Designing a minibinder for a Chloroflexota sortase

The target is an LPXTG-site transpeptidase (sortase) family protein from Chloroflexota.

Target sequence: MLPASAARSRAKIFSQRPASSVDLIQEIPALHIAARILGVPQSGSSWDVRWLGAAVGWLEGSAFPTWAGNTVLAGHVWNADNTPGVFASLRELRRGHLVHIHAFGRTYVYEVRENKVIEGPDAAGEVFRHEEEDWITLLTCEGYDPLTGRYRSYRIVRAVRVEVK

Starting binder: MSSAERLIDVLDELMRRRGKRLSDSIRRRLRRFFREHGLDDDDDDDELEYYVQRFAGKNYFIVAFGGYFFQVTDDDNLEIQKLR

Structure prediction before any mutation:
Amino acid sequence: MLPASAARSRAKIFSQRPASSVDLIQEIPALHIAARILGVPQSGSSWDVRWLGAAVGWLEGSAFPTWAGNTVLAGHVWNADNTPGVFASLRELRRGHLVHIHAFGRTYVYEVRENKVIEGPDAAGEVFRHEEEDWITLLTCEGYDPLTGRYRSYRIVRAVRVEVK
Amino acid sequence: MSSAERLIDVLDELMRRRGKRLSDSIRRRLRRFFREHGLDDDDDDDELEYYVQRFAGKNYFIVAFGGYFFQVTDDDNLEIQKLR
């Protein structure tokens, strides 16, 4: 039989309260979006995001959400059933709009600084650029080409953490 | 018990639930960090804030203490970050 204090300590550690796996949620108030953040494994030099559905995907290899560095979060413009995806209106974000990440019992507030479309061989460098502070890069595909069935470009929105509450 | 050993015990127990053990290397790094940052002088009973998050097929074991997050992964990686 363990001592009462040891048993109490173990019970607190393994409580089902906020210590259990809690959904990480991305919220974009201006777009009325709230979606789960799921982890997307890196396979070679790519990420399969087709299974995300309406969730937002953290691309493995980028900074862990809410930590210093550049956290890359991907989402669909269109769902497989041709309904609007989680990032359908991402183009409408402007400098000063907010993105929230709810995680670890806290709300991390990011302020949008850039929203642009990128393409070409240097696109990956822009998506995964190194940052010292806590930045996020919201990522979605743009410019669908029906002849090839592929997207020609990406939209990125970059935001920096300005508050933790 | 020192605050470093309390945190180490929490991390090891969380990992044991998943069939893993906290490596000796990480234990030594944690003890060094606590000593170097003056974190070992805590003798209270405060609850440790902790989280277990599964991302990309990997478990992240996270403990908040002393103004820091301590994150250990299944693949024996330790990261430490200030809370603010």

All structures here, and all judgments of whether binding rises, falls or holds, are computed rather than measured.

Q: What is the net effect on binding when the starting binder, our first parent, receives the replacement K58R?

A: A predicted net loss. K58, on the binder's second strand, forms a salt bridge with target E60. Arginine keeps the positive charge, yet the candidate has no reliable bound structure. Charge alone may not be enough here, though the contacts cannot tell us why. K58 stays.

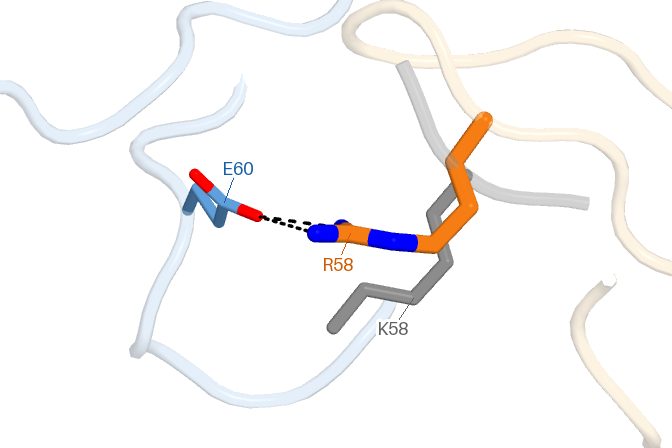
K58R beside target E60, with the old side chain gray, the new one orange and target residues blue. Here and below, any dashes link polar atoms that lie close in one sampled model; the text follows the consensus of the predictions, so the two can differ.

Q: Does Q53L improve binding to the target?

A: Yes, an improvement is predicted. Q53, on the first strand, rests against target L24. Leucine seems a natural partner for that nonpolar side chain, but it only grazes L24. The binder also shifts, losing the contact of its E13 with target F14 and the backbone hydrogen bond of its V52 with target S21. The contacts do not explain the gain. This candidate becomes the parent.

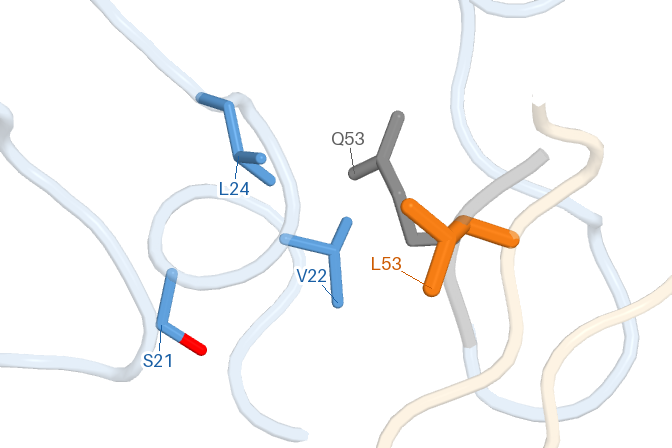
Q53L with target S21, V22 and L24.

Q: Does Y51T show enhanced affinity over the parent?

A: No, predicted affinity is greatly diminished. Y51, on the first strand, lies against target V22 and F104 and hydrogen-bonds to the F104 backbone. With threonine, no dependable binding arrangement emerges. It has a hydroxyl too, but probably lacks the reach and broad ring needed to span these residues. Y51 stays.

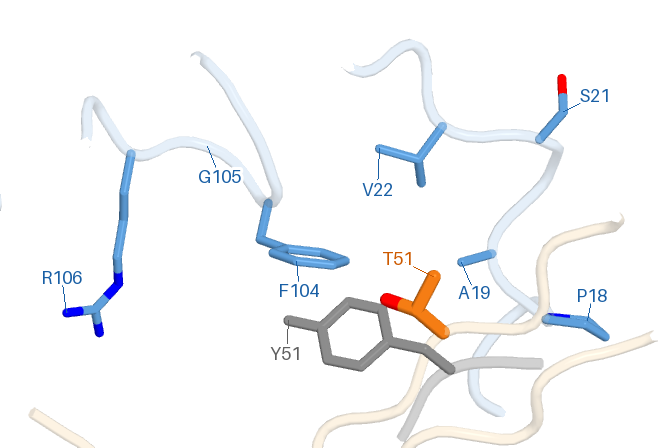
Y51T among target residues including V22, F104 and R106.

Q: Suppose V52R were present. Would the binder be a poorer one?

A: No, it is expected to be about as good. V52, on the first strand, hardly meets target V22. In the shifted candidate, R52 makes a backbone-to-backbone hydrogen bond with target S20, and binder Y50 settles against target A19. Such a bond needs no particular side chain, so arginine itself may add little. The parent is kept.

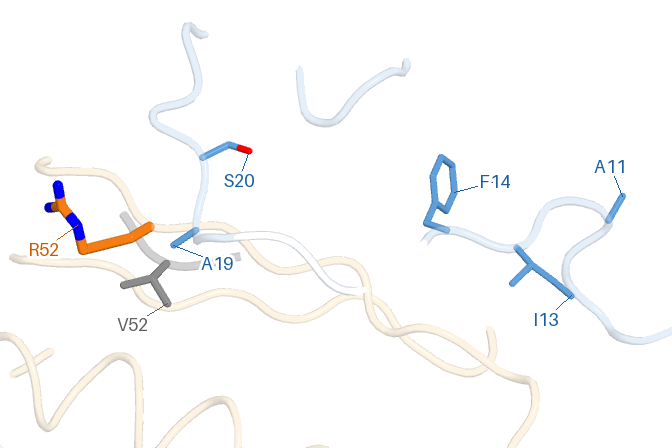
V52R near target F14, A19 and S20.

Q: What is the net effect of F69Y+Q71L?

A: A computed net loss. Both positions lie on the third strand, where F69 contacts target W67 and F104, and Q71 contacts W67. After a shift, Y69 keeps W67 but loses F104, while L71 touches both W67 and target F64. Binder Y60 also gains target W58. Losing F104 may outweigh these additions, but the two replacements cannot be judged separately. Neither is kept.

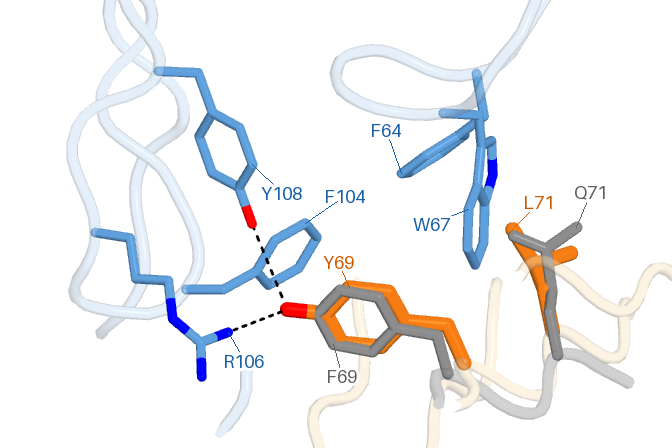
F69Y+Q71L with target residues including F64, W67 and F104.

Q: Is R17Q+Y51L an improvement?

A: No, a large regression is predicted, and the candidate cannot be placed on the target with confidence. Binder R17, in the first helix, only brushes target I13, whereas Y51 holds target V22 and F104. Leucine is hydrophobic but offers neither a ring nor a hydroxyl. The failure of Y51T makes position 51 the likelier cause, without clearing R17Q. The parent stands.

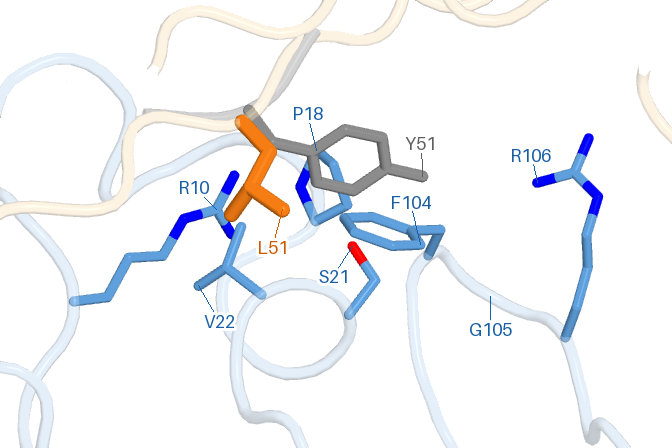
Y51L laid onto the parent's pose, near target V22, F104 and R106.

Q: Does L53K+E79K enhance affinity?

A: No, the modelled affinity is comparable. L53 has only a faint contact with target L24. In the shifted candidate, K53 lies along target V22, hydrogen-bonds to its backbone and forms a salt bridge with target D23. On the fourth strand, K79 rests on target W67, which E79 merely skims. The cost of stripping water from charged groups may offset these new contacts. Neither replacement is carried forward.

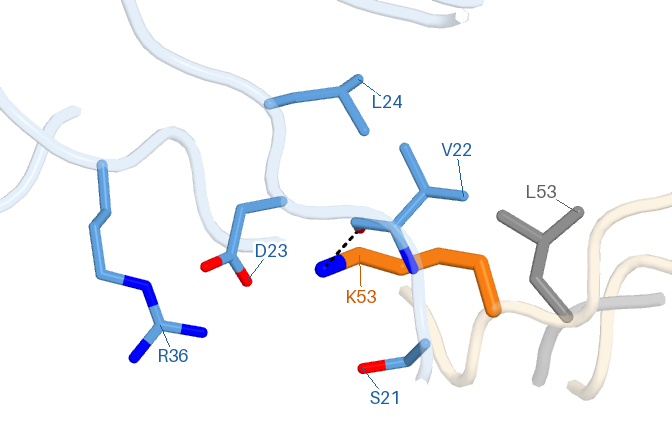
L53K with target residues including V22, D23 and L24.

Q: Suppose we make F69L. Does the binder become poorer?

A: Yes, it is predicted to be poorer. The binder shifts, and leucine keeps the contact with target W67 but gives up target F104, just as tyrosine did. With this replacement made alone, we have better grounds to infer that phenylalanine's fit against F104 matters. Being hydrophobic or aromatic seems insufficient. F69 stays.

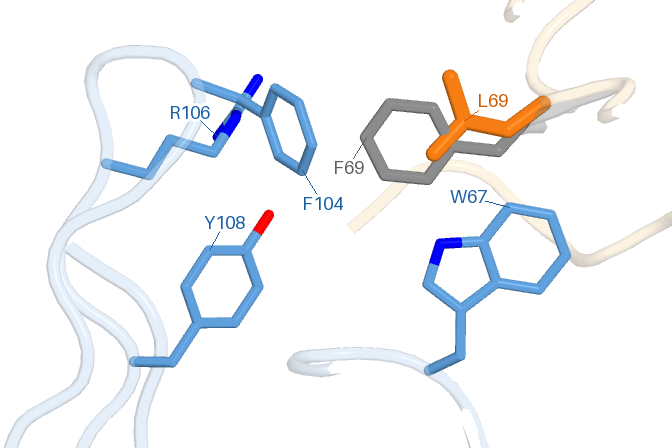
F69L with target W67, F104, R106 and Y108.

Q: What does E49Q do to binding overall?

A: No net effect is predicted. In this parent, E49 on the first strand scarcely reaches target R106, so its charge may be doing little. Q49 instead brushes target R17. As the binder shifts, its V10 gains target F14, while its Y51 loses the hydrogen bond to target F104, perhaps an even trade. E49 stays.

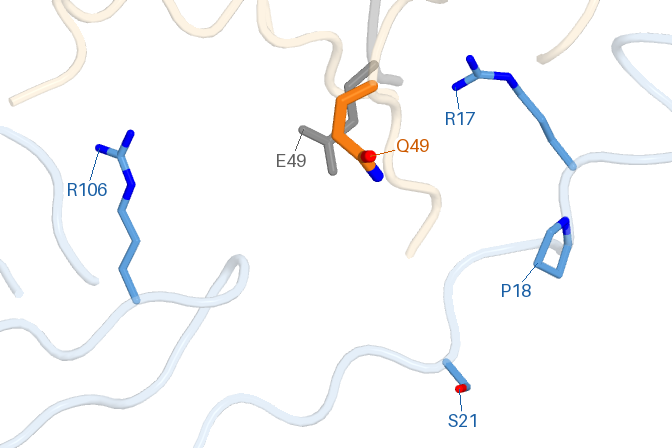
E49Q with target R17, P18, S21 and R106.

Q: Does R18I+G57P improve on the parent?

A: No, the prediction is a severe regression, with no trustworthy complex. Binder R18, in the first helix, has no consistent target contact. G57, in the loop between the first two strands, lightly touches target P41. Glycine allows backbone angles that proline forbids, so this loop may be distorted, although R18I could also contribute. Both are dropped.

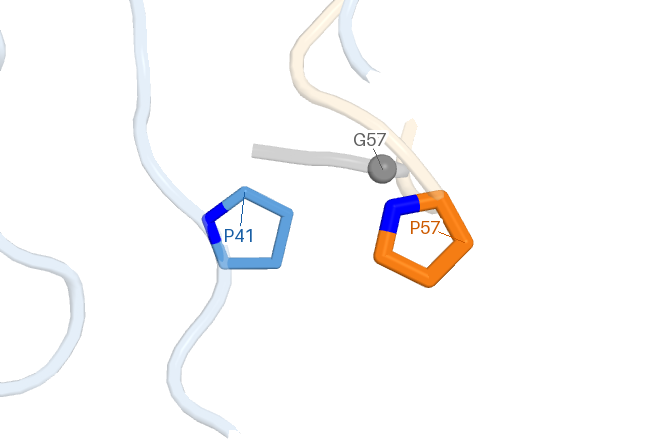
G57P laid onto the parent's pose, beside target P41.

Q: Is affinity enhanced by R17F+F55W?

A: No, the computed affinity is diminished. Binder position 17 goes from grazing target I13 to having no lasting contact. F55, on the first strand, nestles among target L24, I37, L38, G39, W58, F64 and P65, and tryptophan meets the same residues. The binder shifts, however: its Y50 gains target A19 and its L53 gains L24, but its A56 loses target W58 and E60. The larger ring may displace the neighbouring loop, though R17F may share the blame. The parent is unchanged.

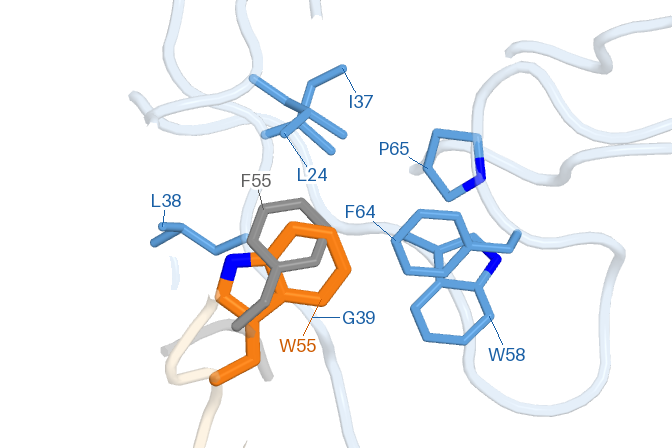
F55W with target residues including I37, W58 and F64, with the old binder laid onto the new pose.

Q: Suppose Y50M were present. Would binding suffer?

A: No, it is predicted to be better. Y50, on the first strand, makes only glancing contacts with target R10, F14 and R17. After a shift, M50 packs against target A19 and forms a backbone-to-backbone hydrogen bond with target S20, while binder V10 gains F14. The slimmer, flexible side chain may let the strand sit more snugly along this target loop. This candidate, carrying Q53L+Y50M, becomes the parent.

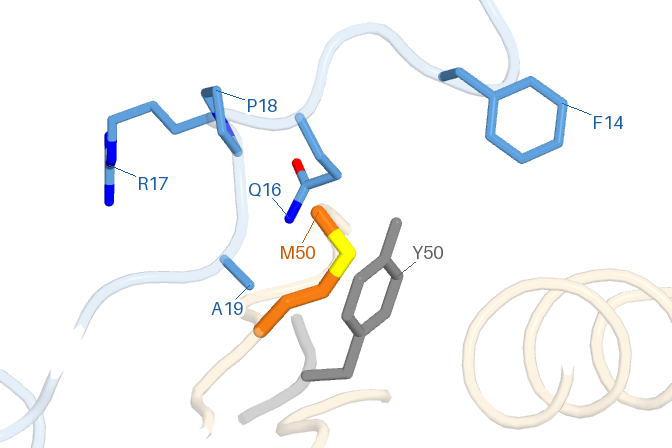
Y50M with target residues including F14, R17 and A19.

Q: What is the net effect of E49Q+A56D?

A: A large predicted loss, with no convincing bound arrangement. In the new parent, E49 forms a salt bridge with target R106, which glutamine cannot make. A56, in the loop after the first strand, fits against target G39, P41, W58 and E60. Aspartate would crowd that spot and bring a negative charge near E60. E49Q was harmless earlier, but that parent lacked the salt bridge, so either replacement could contribute. Neither is kept.

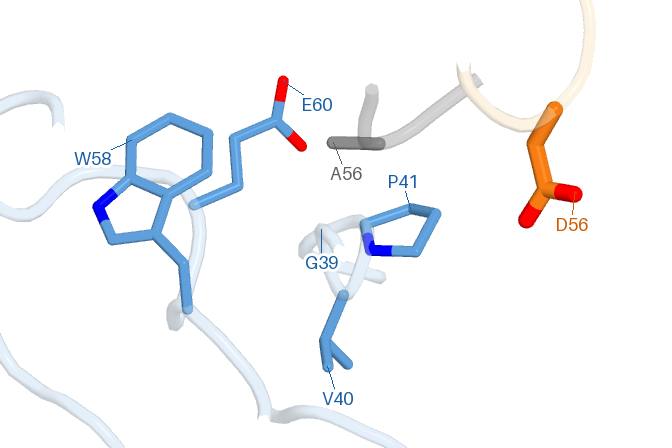
A56D laid onto the parent's pose, with target G39, V40, P41, W58 and E60.

Q: Does E49Y represent an improvement?

A: No, a predicted regression. The salt bridge to target R106 disappears, and tyrosine finds no steady partner. Binder V10 also loses target F14, and binder Y51 loses its hydrogen bond to target F104. Together with the E49Q candidates, this suggests that the negative charge is valuable when the binder sits where it can reach R106. E49 stays.

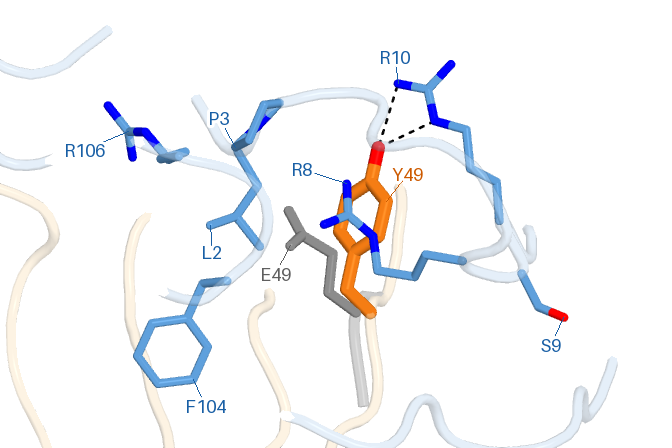
E49Y with target residues including R10, F104 and R106.

Q: Does I80V+R84V show enhanced affinity?

A: Yes, the predicted affinity is enhanced. Position 80, on the fourth strand, just brushes target W67 with either side chain. R84, at the binder's C-terminus, forms a salt bridge with target D134 and a backbone hydrogen bond with target R161, but also sits close to R161's positive charge. V84 instead packs against R161 and target V164. Elsewhere, binder L53 settles onto target V22 and L24, although binder R6 approaches the like-charged target R10. Trading repulsion for nonpolar contact at position 84 is a plausible explanation, but I80V may help too. Both enter the parent.

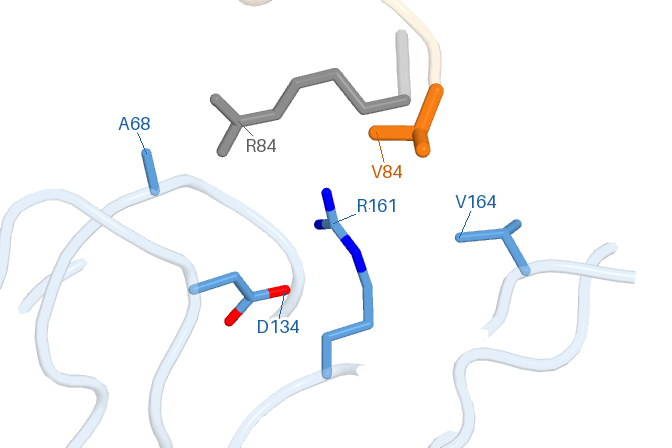
R84V with target A68, D134, R161 and V164.

Q: Suppose F55A were present. Would the binder be poorer?

A: Yes, far poorer by prediction. F55 here contacts target I37, L38, G39, W58, F64 and P65, and alanine retains only W58. Binder L53 loses target L24, and binder A56 loses W58. Binder Y60 gains W58, binder E79 hydrogen-bonds to target W67, and the R6 charge clash eases, but these evidently do not compensate. A methyl group probably leaves this hydrophobic site largely empty. F55 stays.

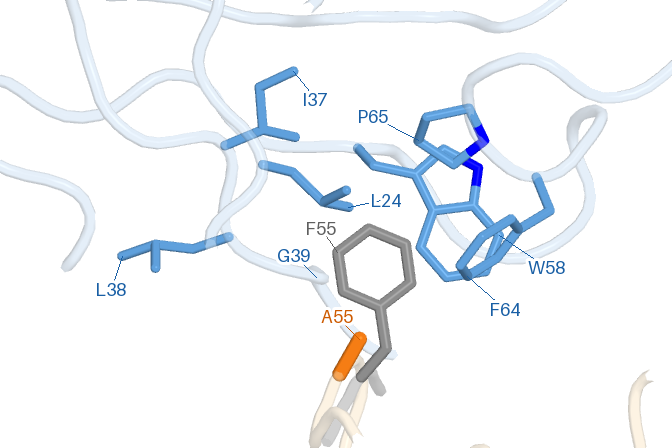
F55A with target residues including I37, W58, F64 and P65.

The best design overall carries Y50M+Q53L+I80V+R84V. It is predicted to bind far better than the starting binder, and its interface is modelled with confidence.

Final binder: MSSAERLIDVLDELMRRRGKRLSDSIRRRLRRFFREHGLDDDDDDDELEMYVLRFAGKNYFIVAFGGYFFQVTDDDNLEVQKLV

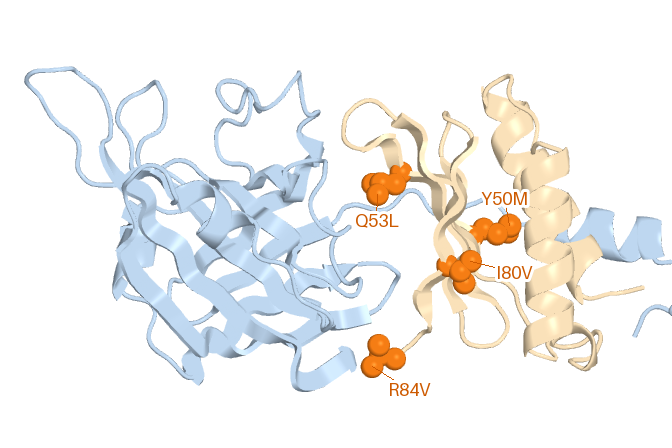
The final complex, with the target pale blue, the binder pale orange and side chains that differ from the start as orange spheres.

What does this target want from a binder? The predictions favor an interface built around the first strand, with phenylalanine at 55 filling the site around target I37, W58 and F64, and tyrosine at 51 spanning target V22 and F104. They favor flexible methionine at 50, where the backbone pairs with target S20, and leucine over glutamine at 53, beside target V22 and L24. On the third strand, phenylalanine at 69 is preferred against target F104.

Around this core, the predictions favor glutamate at 49 for target R106, lysine at 58 for target E60, and valine at 84 near target R161, the last tested only together with I80V. They argue against shrinking 51 or 55, replacing F69, or assuming arginine can stand in for K58. More tentatively, since the evidence comes from paired replacements, they discourage tryptophan at 55, aspartate at 56 and proline at 57.